Nanobody substitutions against a bacterial winged helix-turn-helix domain

A lysine on one of the target's helices offers a binder both a positive charge and a long hydrocarbon stem. Around it, in a bacterial winged helix-turn-helix domain-containing protein, lies a site made of helix, loop and strand. The binder is a 126-residue nanobody (VHH). All structures here are computed, and changes in binding are a model's judgement of those structures, not measurements.

Target: MTSQDDVSAIGTTAGVVWKELHQNGPMTVAALKKVQNLSESEVQRAIGWLAREEKIRFEKQGKGVLIALK

Starting nanobody: QVQLQESGGGLVQAGGSLRLSCAASGGSLSIYNMAWFRQAPGKAREFAAGISKNGGITDYEDSVKGRFTISRDNAKNTMYLQMNSLKPEDTAVYYCAAIRLSYDDVDREDDFWAYWGKGTQVTVSS

Folding the sequences together gives this model.
Amino acid sequence: MTSQDDVSAIGTTAGVVWKELHQNGPMTVAALKKVQNLSESEVQRAIGWLAREEKIRFEKQGKGVLIALK
Amino acid sequence: QVQLQESGGGLVQAGGSLRLSCAASGGSLSIYNMAWFRQAPGKAREFAAGISKNGGITDYEDSVKGRFTISRDNAKNTMYLQMNSLKPEDTAVYYCAAIRLSYDDVDREDDFWAYWGKGTQVTVSS
């Protein structure tokens, strides 16, 4: 069974997303997906991981939301 | 964070021209990829033109290609949209949009872009 591999993948993707936010500043989910060729689910799970670790904040911009480091 | 303000909209007859400006404050446009979107009454906001932060990538929606020219002047912290040969179907609110990225890119999807202006109305009468 690969359930632990799936958990590890979320953590690895969270590290990648963290690095993008550090380098670029606030980003949209769409931009995060494109720059790392990630699916919507992969990005959202990574965001959840980073949110749980209290590493990110959400900025509202009209109808959209930016992901930013704390 | 950057704030964007469009200007230059108005009423113009078909065949006429307008130049829209998107002025930035609170940050330098030199680090932003930029785009113009437009929203006609009762329709979704749709891509019109985009330009990367170094100016090396430009993209135009098919119906405006050859008539609209996107440009940027980083010294004036302003992006422009020159609109020629205007048609009634160009009637819309025009929005400028920006995203800070370490790389040059343009994307036609509105959910890619991080910062938006309030819009300027363009009305083309027949």

Numbering runs sequentially along each chain, without an antibody scheme. Every substitution falls in the binder's CDR3 loop, and residues numbered 99 and above are always the binder's. At the start, D105 and D107 form salt bridges with that lysine, target K34, while F112 lies against target A30, A31 and K34. Each candidate is compared with the baseline, the best design so far.

D105I probably leaves the binder holding the target more tightly. The aspartate's salt bridge with target K34 gives way to isoleucine packing against the same residue, and Y103 gains a hydrogen bond and packing with target E20. With D107 still pairing with the lysine's charge, a nonpolar neighbour for its stem may be more useful than another acid. D105I enters the baseline.

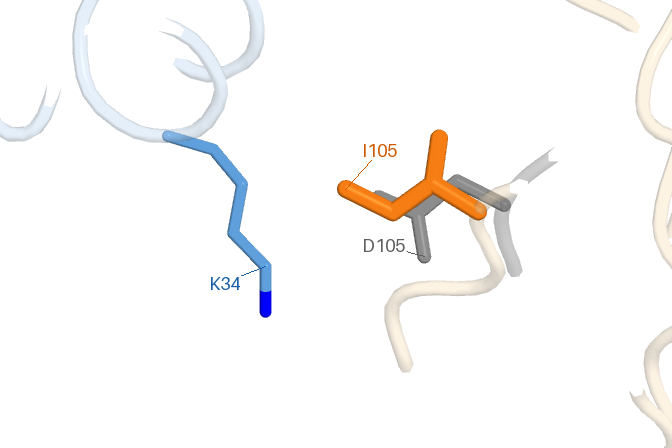
D105I beside target K34, with the old side chain in gray, the new one in orange and the target in blue. Throughout, dashed lines are the polar contacts of just the one model drawn; the text follows the consensus of the predictions, so the two can differ.

For D111H, predicted affinity is similar to the baseline's. Histidine keeps the backbone hydrogen bond to target T28 and adds packing on target A30. A backbone bond needs no particular side chain, which may explain the tolerance, but the added contact brings no clear benefit. D111 stays.

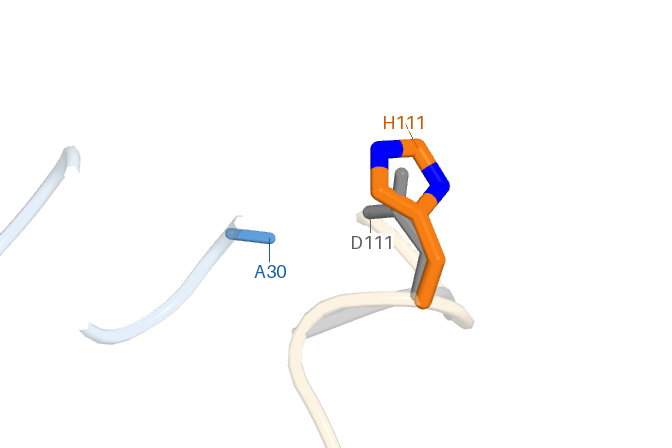
D111H with target A30.

According to the prediction, the Y103W candidate binds far worse than the baseline. Tyrosine hydrogen-bonds to target E20 and rests against E20 and V35, whereas tryptophan keeps only the V35 contact. The larger ring system may be hard to accommodate here, though the contacts alone do not establish the cause.

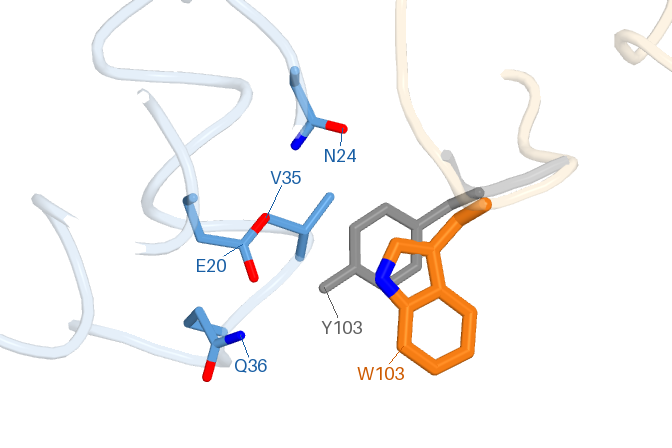
Y103W with target E20, N24, V35 and Q36.

Modelled binding after A114W is about unchanged. Alanine touches only target L66, while tryptophan spreads over T28, E59, K60, Q61, G64, V65 and L66 and makes a backbone hydrogen bond to Q61. Elsewhere, I99 gains packing on target T28 and L101 trades target N24 for A31, but D111 loses its bond to T28 and Y115 comes off Q61. Gains and losses plausibly cancel, and A114 stays.

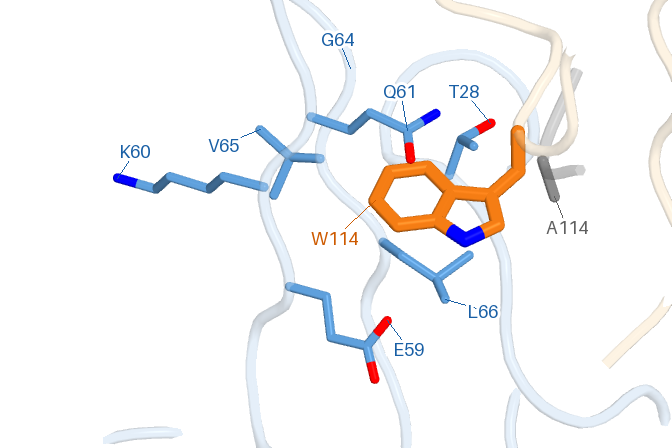
A114W with target T28, E59, Q61, L66 and their neighbours.

L101D probably leaves the binder with a far weaker hold. Leucine sits against target N24 and M27. Aspartate keeps M27, reaches target T28 and hydrogen-bonds to it, including to its backbone, and the pose shifts. R100 gains a salt bridge with target E59, and I99 settles on T28 and Q61, but the hydrogen bonds from S102 to target N24 and from Y103 to E20 disappear. The new polar contacts seem a poor exchange for the leucine and the original pose.

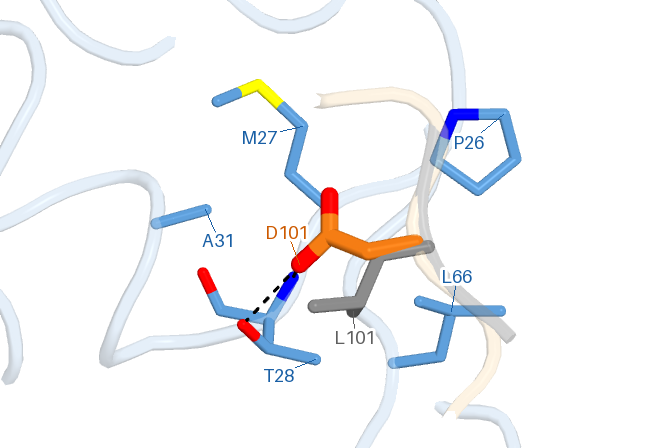
L101D with target P26, M27, T28, A31 and L66, the old binder laid onto the new pose.

Predicted affinity for L101E is far below the baseline's. The longer acid makes the same contacts with target M27 and T28, and the pose again shifts. R100 pairs with target E59 and bonds through the backbone to Q61, while S102 and Y103 lose the same hydrogen bonds. Extra reach does not help, which suggests that a carboxylate suits this position poorly.

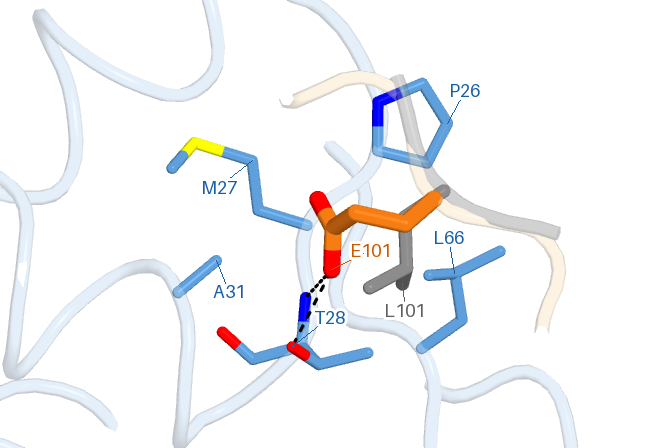
L101E with target P26, M27, T28, A31 and L66, the old binder laid onto the new pose.

The model has the F112M candidate binding far worse than the baseline. Methionine retains the backbone hydrogen bond to target T28 and the packing on A30, A31 and K34, so the contacts do not explain the drop. A flat, rigid ring may cover this helix surface better than a flexible chain does.

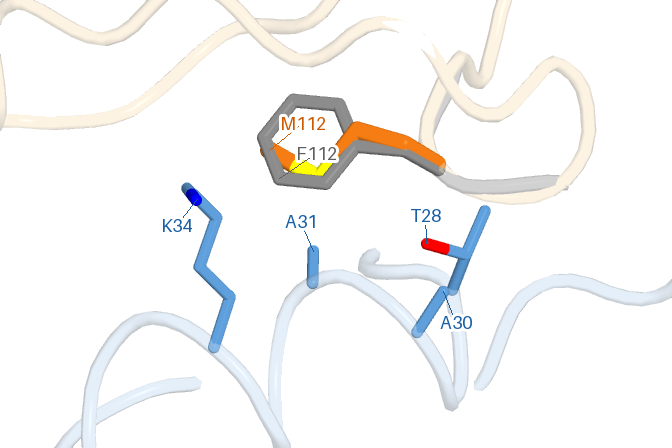
F112M with target T28, A30, A31 and K34.

Binding after D107F is expected to fall sharply. Aspartate both packs against target K34 and forms a salt bridge with it, and phenylalanine keeps only the packing. I105 also loses K34 and Y103 its packing on target E20, although R100 gains target N24. Unlike D105I, this substitution removes the lysine's remaining charge partner, a likely reason for the different result.

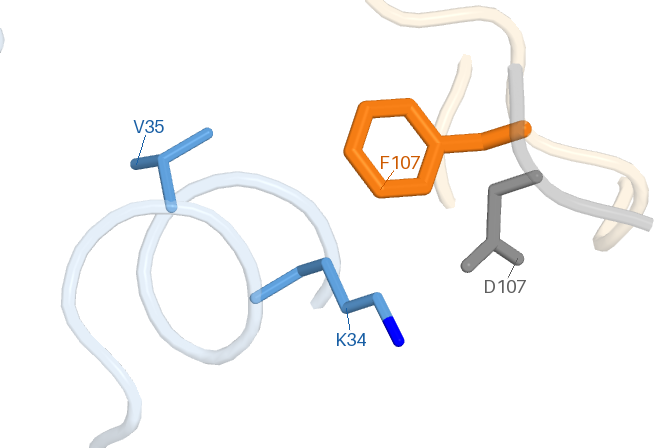
D107F with target K34 and V35.

I99L probably loosens the binder's grip. Isoleucine only grazes target T28 and A31, and leucine just as lightly brushes P26 and A31. Such faint contacts explain little. Isoleucine's branch close to the backbone may help to shape the base of CDR3.

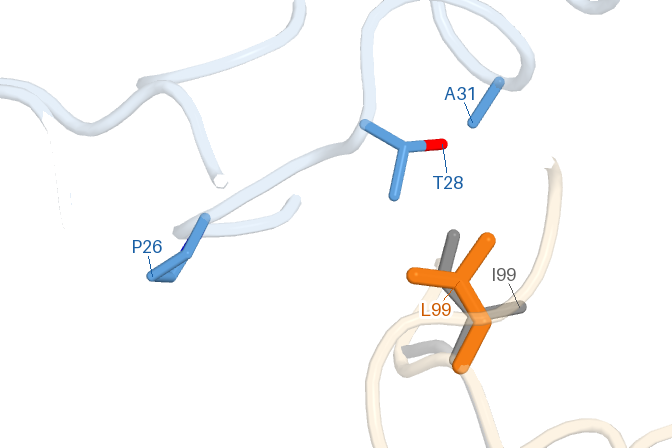
I99L with target P26, T28 and A31.

For L101Q, computed affinity is far lower than the baseline's. Leucine's packing on target N24 and M27 fades to glancing contact with N24, M27, A31 and V35, and Y103 stops packing on target E20. Glutamine is neutral, so charge alone cannot account for the results at this position. All three replacements point to a need for a snug nonpolar side chain.

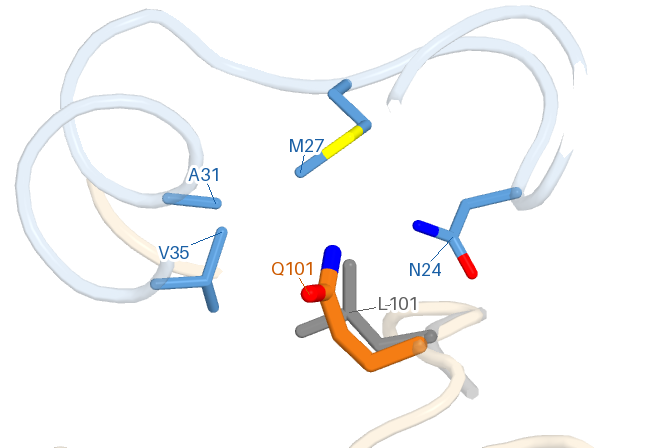
L101Q with target N24, M27, A31 and V35.

According to the prediction, the Y103N candidate binds much as the baseline does. Asparagine gives up target E20 and hardly reaches V35, but L101 and I105 now pack on V35. At target N24, R100 gains packing, L101 loses it and S102 loses a hydrogen bond. The tyrosine's E20 contacts thus appear dispensable, so their loss is unlikely to explain Y103W by itself. The baseline stands.

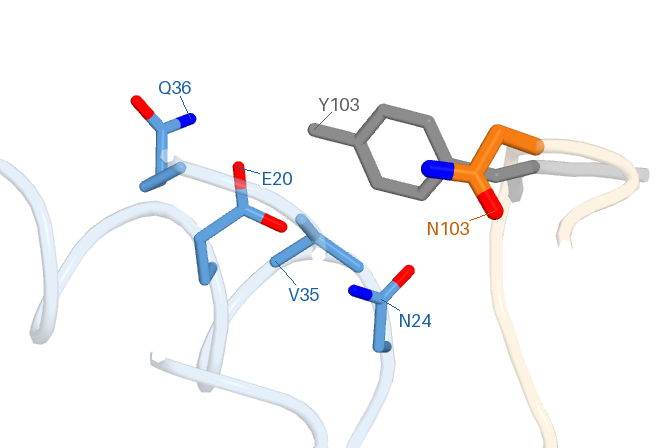
Y103N with target E20, N24, V35 and Q36.

Predicted binding after D107V is greatly reduced. The model cannot place this candidate on the target with confidence, so there are no new contacts to interpret. Valine, like phenylalanine, cannot replace the aspartate's salt bridge with target K34, which supports the inference that the charge matters.

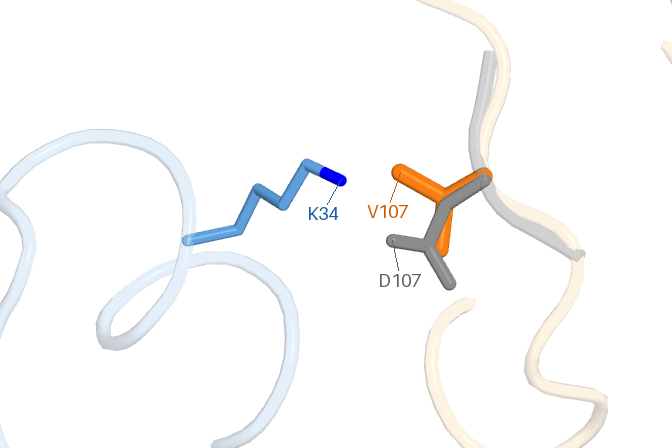
D107V with target K34, the variant laid onto the earlier design's pose.

Y103K probably leaves the binder holding the target more tightly. Lysine gives up the tyrosine's contacts with target E20 and its packing on V35, and hydrogen-bonds to the V35 backbone instead. L101 gains packing on V35, while S102 loses a hydrogen bond to target N24. A slim, flexible side chain may reach a backbone carbonyl that asparagine is too short for, without the bulk of tryptophan. Y103K joins D105I in the baseline.

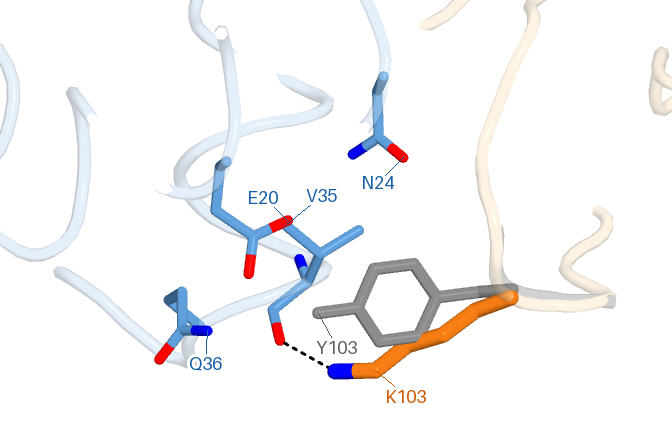
Y103K with target E20, N24, V35 and Q36.

For D111Y, predicted affinity is lower than the new baseline's. Tyrosine lies against target A30, as histidine does, but the backbone hydrogen bond to target T28 is lost. The comparison suggests that a ring is tolerated here provided that bond survives.

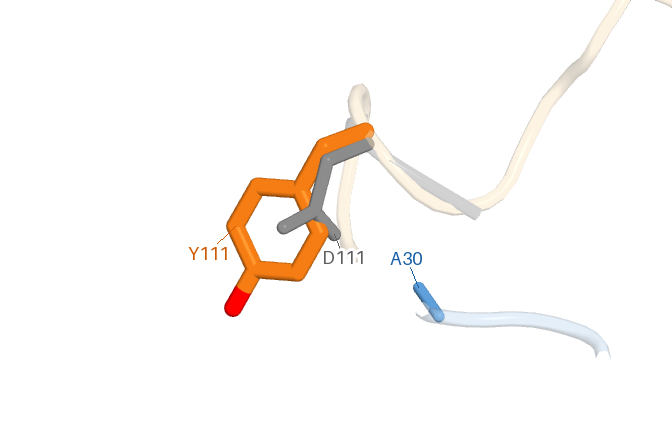
D111Y with target A30.

The model has the F112Q candidate binding far worse than the baseline. Glutamine packs on target A30 and hydrogen-bonds to its backbone, but lets go of T28, A31 and K34. D111 gains A30, while L101 loses target N24 and I105 loses K34. Together with F112M, this suggests that the helix favors an aromatic ring over a flexible chain, whether polar or not.

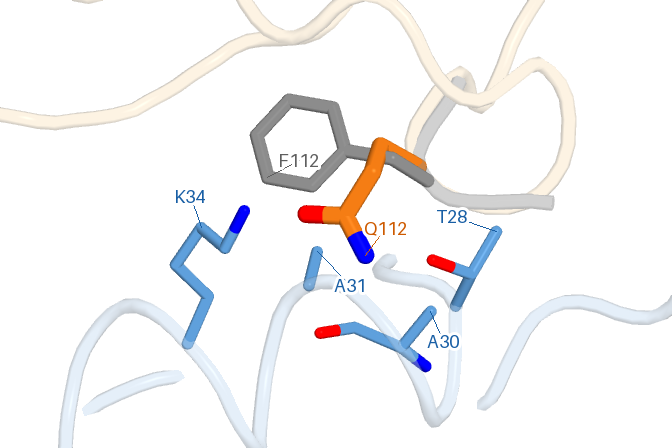
F112Q with target T28, A30, A31 and K34.

Modelled binding after A114P is reduced. Proline keeps alanine's contact with target L66, adds T28 and makes a backbone hydrogen bond to Q61, while Y115 loses its packing on Q61. Tryptophan makes the same trade at Q61 with no net predicted cost, so the difference may lie in proline's constrained backbone or its smaller contact surface. A114 stays.

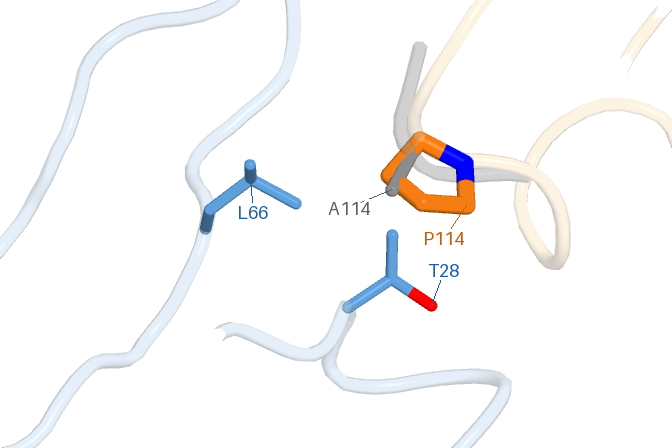
A114P with target T28 and L66.

The best design overall carries D105I and Y103K. It is predicted to bind far better than the starting nanobody, and its interface is modelled with confidence.

Final nanobody: QVQLQESGGGLVQAGGSLRLSCAASGGSLSIYNMAWFRQAPGKAREFAAGISKNGGITDYEDSVKGRFTISRDNAKNTMYLQMNSLKPEDTAVYYCAAIRLSKDIVDREDDFWAYWGKGTQVTVSS

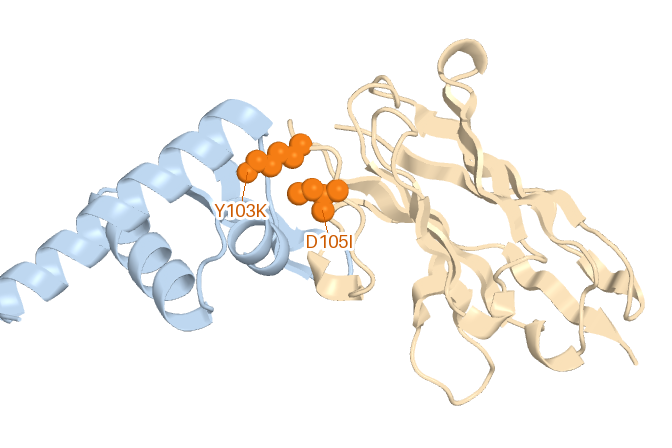
The whole final complex, with the target in pale blue, the binder in pale orange and the side chains changed by D105I and Y103K as orange spheres.

Against this target, the predictions favor a binder that meets both parts of K34, with an acid at 107 for the charge and isoleucine at 105 packing against K34 and V35. They favor phenylalanine at 112 over target A30, A31 and K34, leucine at 101 against target N24, M27 and V35, and lysine at 103 reaching the V35 backbone. Positions 111 and 112 hold target T28 through backbone hydrogen bonds, isoleucine is preferred to leucine at 99, and alanine suffices at 114. Binder S102 on target Q23 and N24, Y115 on Q61 and L66, and framework Q1 on Q61 complete the interface, though none is tested by substitution.

The predictions argue against acidic or polar side chains at 101, nonpolar ones at 107, flexible replacements for the ring at 112, tryptophan at 103, tyrosine at 111 and proline at 114. Added contacts alone do not improve predicted binding, particularly when they displace existing ones.